# Designing a minibinder against a DUF4136 protein

The target is a DUF4136 domain-containing protein from Pseudomonadota. The site is mostly β-strand, with an adjoining loop and a little helix, and an 88-residue minibinder meets it with a strand and a helix. All structures and binding outcomes here come from computation, and nothing was measured.

Target sequence: MQVSRLLAALLLTSATQAFAADPSYLLVDHSNASLMDKTTAQEVWASKGPAKFYKFYPVKKWGFATDVEGGFDADKNCIITARTTMLPRGVKVDTLVLRPAKSATTFGVQANATVEQCKALAKAKLSDSMDAVRTALLHD

Starting binder: MRIEELPGGRYRVTVTNAAGRTFYLLYGPPVFDVKNAVMVDDFLAIVPEDPDVSVDELSEDEQWAAHRRLMRRLDRRFLRRLREARRR

Predicted complex (target, then binder):
């Protein structure tokens, strides 16, 4: 009889529910599909945990647009530009409006990259741009 | 569409809508963090040339096109500065 296993299962279930109340910002990805897919952009954003600026920028009024561009130059260098922008939400569902907002852009280069390495660089630079805009919003 | 660099490193994008009305998109000076390869910028305002014209007469598509054009210009400047820094 494993009473401790039942208690452990209950505690694990309770622990996973403790973070269900974190606000989730609308994130709209406009990236080059060969470098970044929309599901990956959402997962990277979600992995960063709670946005400490939530009290100043309510999720009902604000969202984020992500944009990864770049690819290979003639010398097989992977060149990545990644941008994360905070924008007001529009009146239509799942829309963003261009208004005074904060944006962060990051840049990466990897020589002699494979396609998989270039996609990995794209993900890393998008993640860095998300960190940069989140930090900039805390200094407001 | 025209992009102008203003004193203090600010930017103005001049856009004409389908009806022929002129709008200015104003941006603060970007911060270039060359060490960390990060650029941060702020959008400040949309100002109609004619103060009696509503900002709403500039469509969202027109606003985004102007924004993207400026971002491409700033990206090129940022990349140039990154390359120059790596030559040291």
């Amino acid at each position: 009889m494993q009473v401790s296993r039942l208690l452990a299962a209950l505690l694990l279930t309770s622990a996973t529910q403790a973070f269900a109340a974190d606000p989730s910002y609308l994130l709209v990805d406009h990236s080059n599909a060969s470098l970044m897919d929309k599901t990956t952009a959402q997962e990277v954003w979600a992995s960063k945990g709670p946005a400490k600026f939530y009290k100043f920028y309510p999720v009902k009024k604000w969202g984020f647009a992500t944009d990864v561009e770049g690819g290979f130059d003639a010398d097989k260098n992977c060149i990545i530009t990644a941008r994360t922008t905070m924008l007001p939400r529009g009146v239509k569902v799942d829309t963003l409006v261009l208004r005074p907002a904060k944006s962060a852009t990051t840049f990466g280069v990897q020589a002699n990259a494979t396609v998989e390495q270039c996609k990995a660089l794209a993900k890393a630079k998008l993640s860095d741009s998300m960190d940069a805009v989140r930090t900039a919003l805390l200094h407001d | 569409m025209r992009i102008e660099e203003l004193p203090g490193g600010r930017y103005r994008v001049t856009v004409t809508n389908a009806a022929g009305r002129t709008f200015y998109l104003l941006y603060g000076p970007p911060v270039f963090d060359v060490k960390n390869a990060v650029m941060v910028d702020d959008f400040l305002a949309i100002v109609p040339e004619d103060p009696d014209v509503s900002v709403d007469e500039l469509s969202e598509d027109e606003q985004w096109a102007a924004h993207r054009r400026l971002m491409r210009r700033l990206d090129r400047r940022f990349l140039r500065r990154l390359r120059e820094a790596r030559r040291r």

The binder's pairing strand makes backbone hydrogen bonds along target Ala101 to Phe107, while its helix lies across target Leu87, Arg83 and Phe107. Each mutant is one swap in the template, meaning the best design so far.

## The pairing strand

Phe43Val changes a binder residue that packs on target Pro100 and hydrogen-bonds to the backbone of Ala101. This mutant's affinity probably sinks below the template's. Valine still touches Pro100 but loses the hydrogen bond, perhaps because a shorter side chain anchors the strand less well.

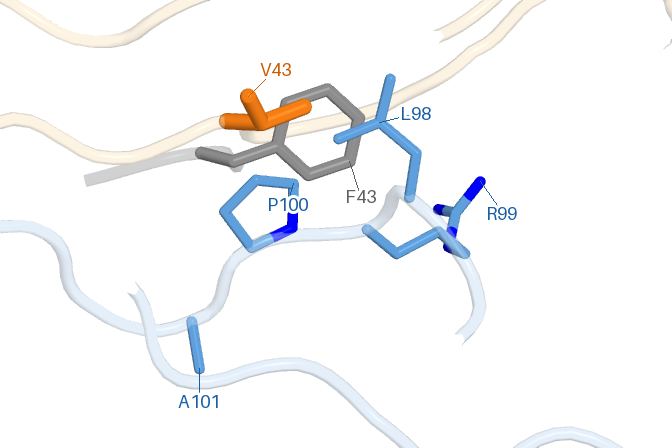
Phe43Val beside target Leu98 to Ala101, with the old side chain gray, the new one orange and target residues blue. The close-ups each come from a single predicted structure, whose polar contacts are dashed; only those that persist from model to model count as bonds in the text.

Ala37Gly alters a residue whose backbone bonds to target Phe107. The mutant binds the target better, probably, and becomes the template. Glycine only grazes target Thr105 to Phe107, without a steady hydrogen bond, so the contacts don't explain the gain.

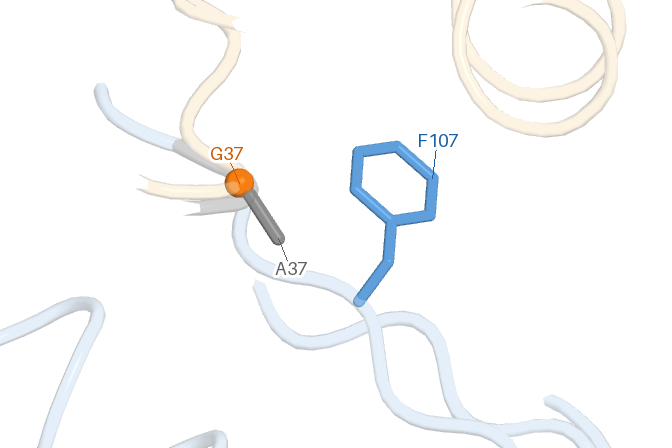
Ala37Gly beside target Phe107.

Binder Asp41 hydrogen-bonds to target Ser103. After Asp41Tyr, predicted affinity is on a par with the template, which stays. Tyrosine packs on Ser103 and pairs with its backbone, and binder Asp56 gains a salt bridge to target Arg99. Backbone pairing may matter more here than the side chain.

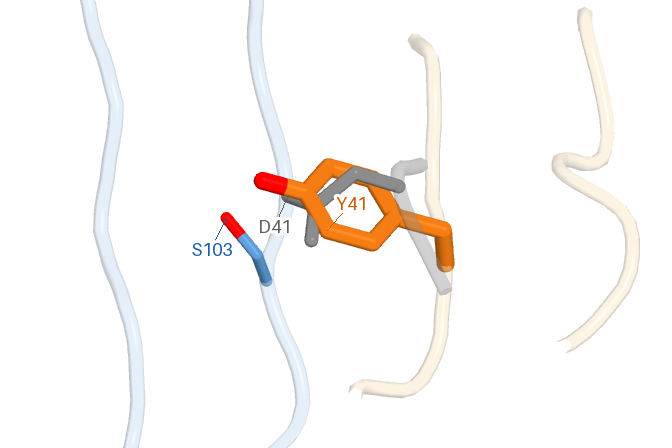
Asp41Tyr beside target Ser103.

## A strand set back from the target

Arg21Glu reverses a charge that has no steady target contact. Affinity probably rises above the template's, and the swap is carried forward. Glutamate makes no steady contact either, though binder Phe43 now packs on target Ala101. The effect could be indirect, through overall charge or the binder's own fold.

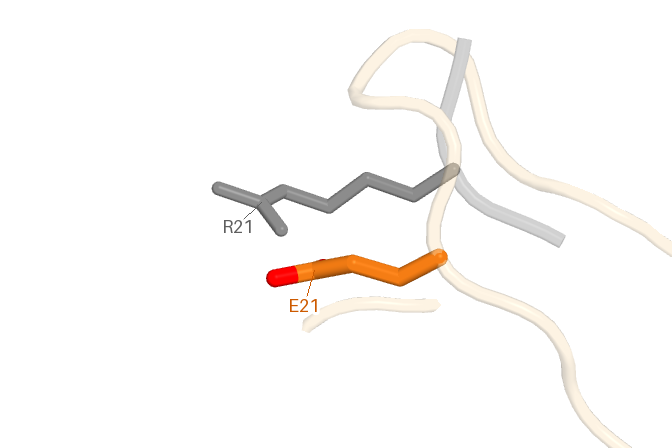
Arg21Glu, with no target residue close enough to draw.

Leu25Lys replaces a leucine that just brushes target Leu98. This mutant probably binds far worse. Lysine brushes the same residue, so target contacts offer no explanation. A charge may be disrupting the binder's own hydrophobic packing.

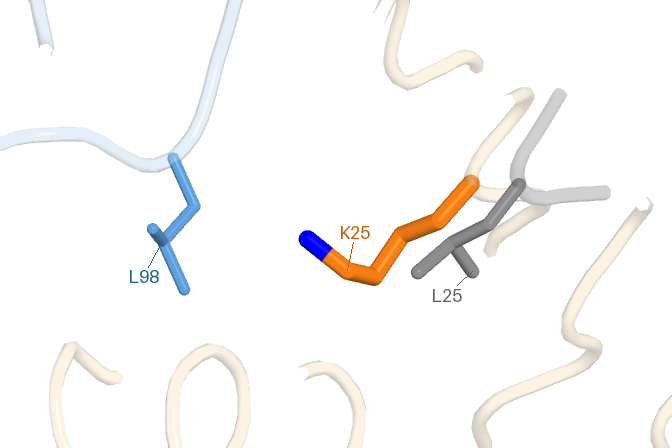
Leu25Lys beside target Leu98.

## Around target Leu98 and Phe107

In the current template, binder Phe43 packs on target Leu98 and Ala101 and bonds to the Ala101 backbone. After Phe43Ala, the binder is expected to lose affinity. Alanine keeps both kinds of contact with Ala101 but no longer reaches Leu98, which suggests that backbone pairing alone is not enough. Binder Asp42 also ends up near the like-charged target Asp140.

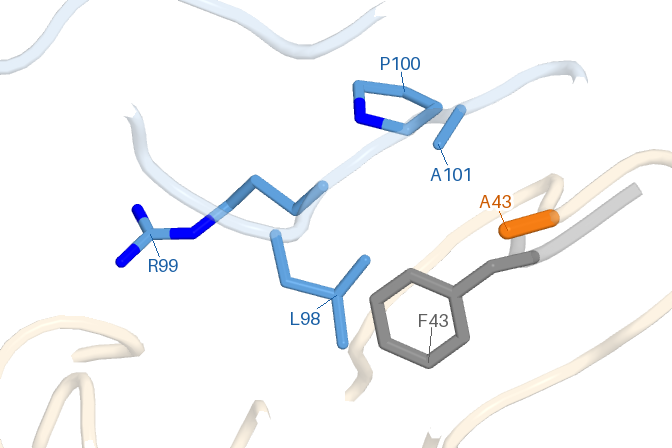
Phe43Ala beside target Leu98 to Ala101.

Leu82Ile changes a helix residue that rests on target Phe107. Affinity probably stays level, and the template is unchanged. Isoleucine rests on the same ring, as you might expect from a side chain of equal size and similar greasiness.

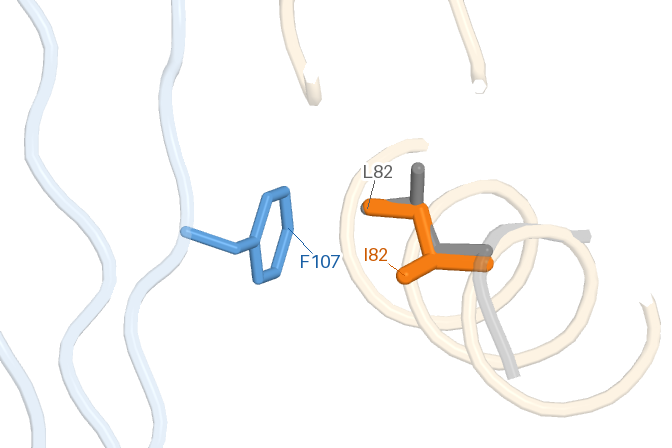
Leu82Ile beside target Phe107.

Phe43Leu returns to the binder ring lying against target Leu98 and Ala101. It binds about equally, probably, so phenylalanine stays. Leucine preserves the Leu98 packing and the Ala101 hydrogen bond. A sufficiently long hydrophobic side chain seems to serve without being aromatic.

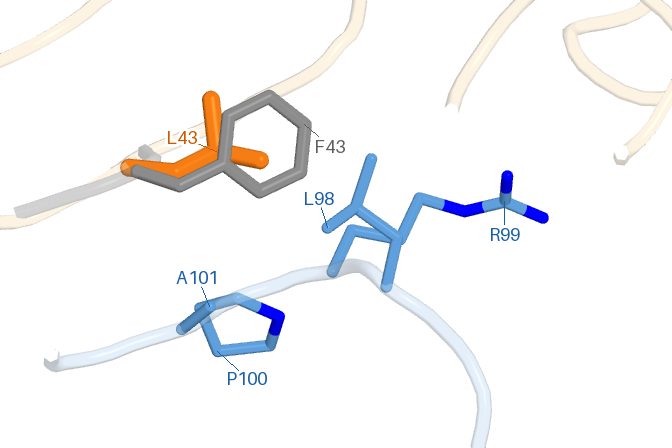
Phe43Leu beside target Leu98 to Ala101.

Phe43Gln puts an amide in place of that same ring on target Leu98 and Ala101. The prediction is a loss of affinity relative to the template. The backbone bond survives, but the packing goes. Glutamine has length, so the position likely needs hydrophobic character as well: leucine offers both, while valine and alanine fall short on reach.

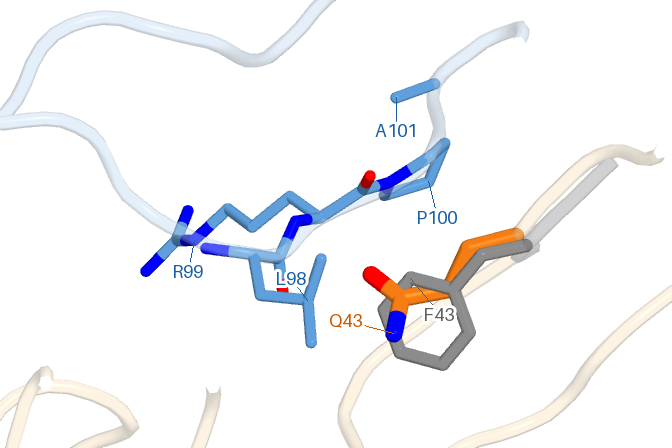
Phe43Gln beside target Leu98 to Ala101.

Leu82Tyr revisits the helix leucine on target Phe107. Affinity probably climbs above the template's, making this the new template. Tyrosine covers both Phe107 and Val109 of the target. Binder Phe32 also packs on Phe107, and Gly37 bonds to its backbone, although some packing elsewhere is lost. The larger ring plausibly fills out a hydrophobic patch that leucine and isoleucine only partly cover.

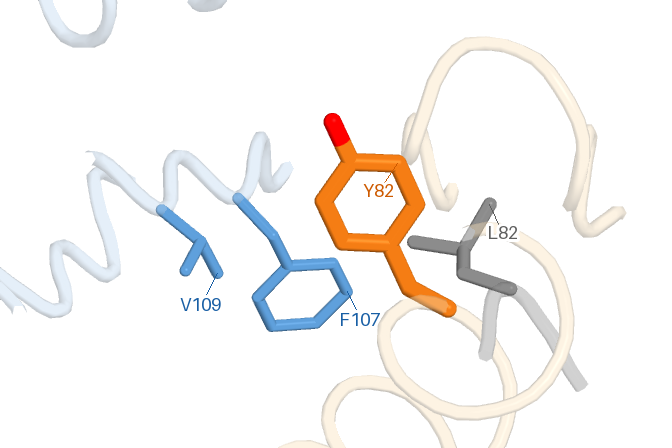
Leu82Tyr beside target Phe107 and Val109.

## The helix face and the target loop

Binder Arg83 forms a salt bridge with target Asp73 and packs on Ile79 and Val109. The Arg83Thr mutant probably binds about as well as the template, and is not kept. Threonine gives up those contacts and merely skims Val109. The bridge may be worth little, as is common when water competes for exposed charges.

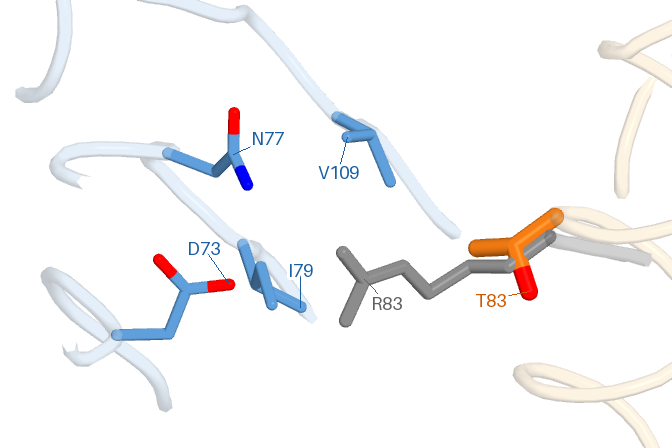
Arg83Thr in the binder, beside target Asp73, Asn77, Ile79 and Val109.

Binder Ile46, on the pairing strand, only lightly touches target Leu98 and Arg99. After Ile46Glu, the predicted loss in affinity is large. Glutamate finds no steady partner, binder Phe43 shifts from target Leu98 and Arg99 toward Pro100 to Lys102, and binder Gln63 loses its hydrogen bond to Arg99. The isoleucine may support the binder surface that receives this loop.

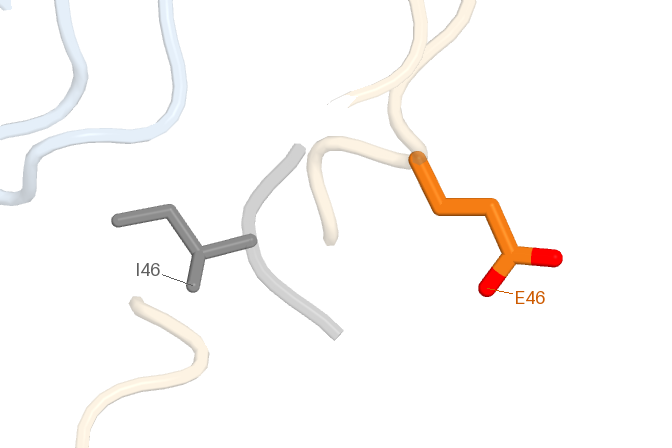
Ile46Glu, with the old binder laid onto the new pose and no target residue close enough to draw.

Met71Val shortens a helix residue that packs on target Arg83. Affinity probably holds level, so methionine remains. Valine still reaches the arginine. Binder Phe43 loses its loop packing and backbone bond, but new contacts from binder Leu25, Val40 and Asp41 may compensate.

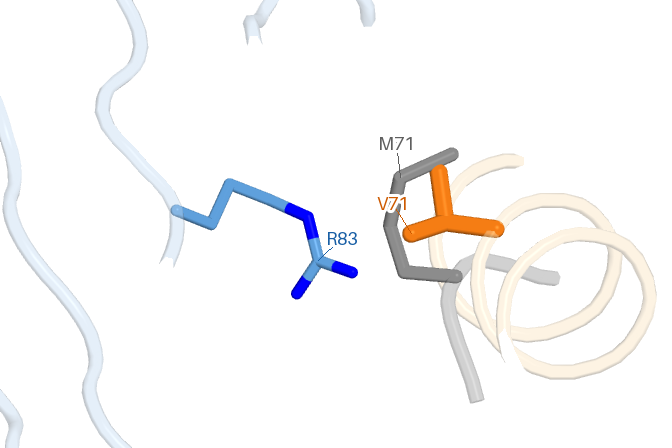
Met71Val beside target Arg83.

Gln63Asp alters a residue hydrogen-bonded to target Arg99. The mutant binds about equally, probably, and the template stands. Aspartate makes a salt bridge with Arg99, while binder Asp56 loses its own. It looks like an exchange of partners with no net benefit.

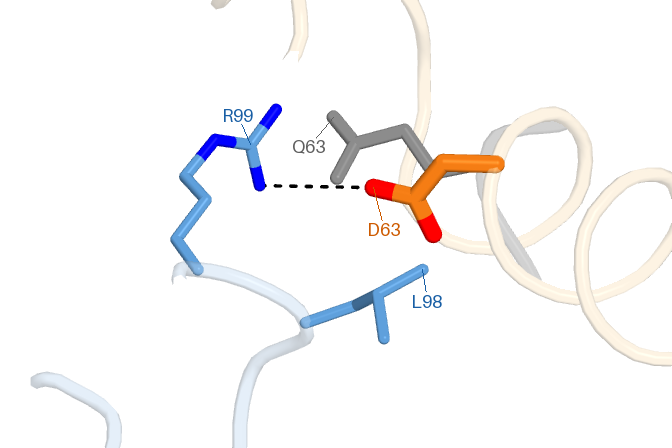
Gln63Asp beside target Leu98 and Arg99.

Binder Arg86 hydrogen-bonds to the backbone of target Val109. After Arg86Met, the modelled affinity matches the template's, and arginine stays. Methionine packs on Val109 instead, so a polar contact and a greasy one seem interchangeable here.

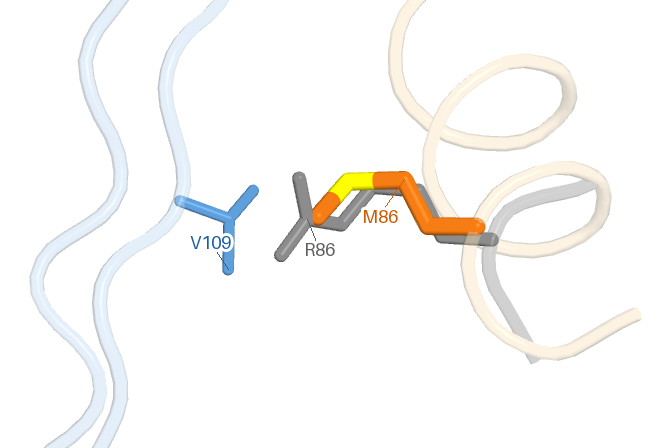
Arg86Met beside target Val109.

Asp75Phe replaces a helix residue that packs on target Thr81 and forms a salt bridge with target Arg83. Affinity probably falls far below the template's. The ring packs on target Ile79, Thr81 and Phe107, and binder Arg68 and Arg72 gain salt bridges to target Asp67 and Glu69. However, the bridge to Arg83 is gone, as are the contacts of binder Phe32, Val38 and Gln63 with target Phe107, Thr106 and Arg99, respectively. The likely costs are a lost charge partner and bulk that unsettles the fit.

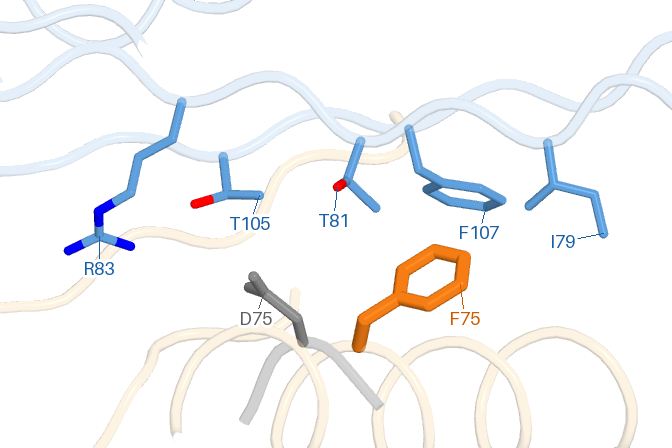
Asp75Phe beside target Ile79, Thr81, Arg83, Thr105 and Phe107.

## The resulting complex

The best design overall carries Arg21Glu, Ala37Gly and Leu82Tyr. It is predicted to bind far better than the start, with a confidently modelled interface.

Final binder: MRIEELPGGRYRVTVTNAAGETFYLLYGPPVFDVKNGVMVDDFLAIVPEDPDVSVDELSEDEQWAAHRRLMRRLDRRFLRRYREARRR

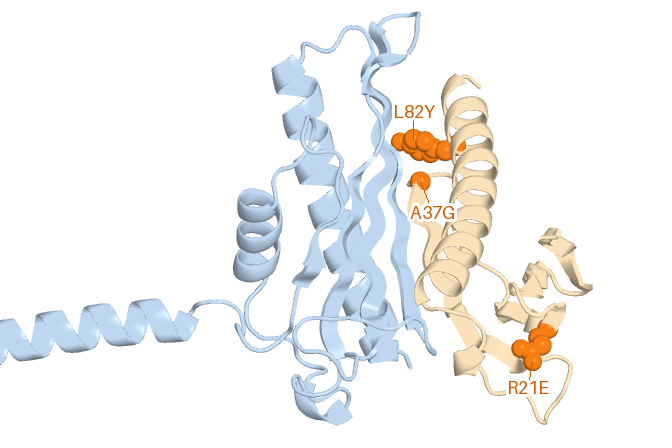
The final complex, with the target pale blue, the binder pale orange and side chains that differ from the start as orange spheres.

## What this target wants

The predictions favor a binder strand paired along target Ala101 to Phe107 through positions 37, 39, 41 and 43, with hydrophobic cover at both ends. At the loop end, binder position 43 does best with phenylalanine or leucine, and Trp64 and His67 also pack on target Leu98. At the other end, tyrosine at binder 82 spans target Phe107 and Val109, with binder Phe32, Phe78 and Leu79 joining it on Phe107.

They also favor keeping binder Asp75 opposite target Arg83, along with glycine at 37 and glutamate at 21, though the reasons for those last two are unclear. Binder positions 41, 63, 71, 83 and 86 each tolerate the swap tried, with no predicted gain.

The things to avoid, by these predictions, are short or polar side chains at binder 43, a bulky ring at 75, and charges in place of Leu25 or Ile46, even though those two hardly touch the target.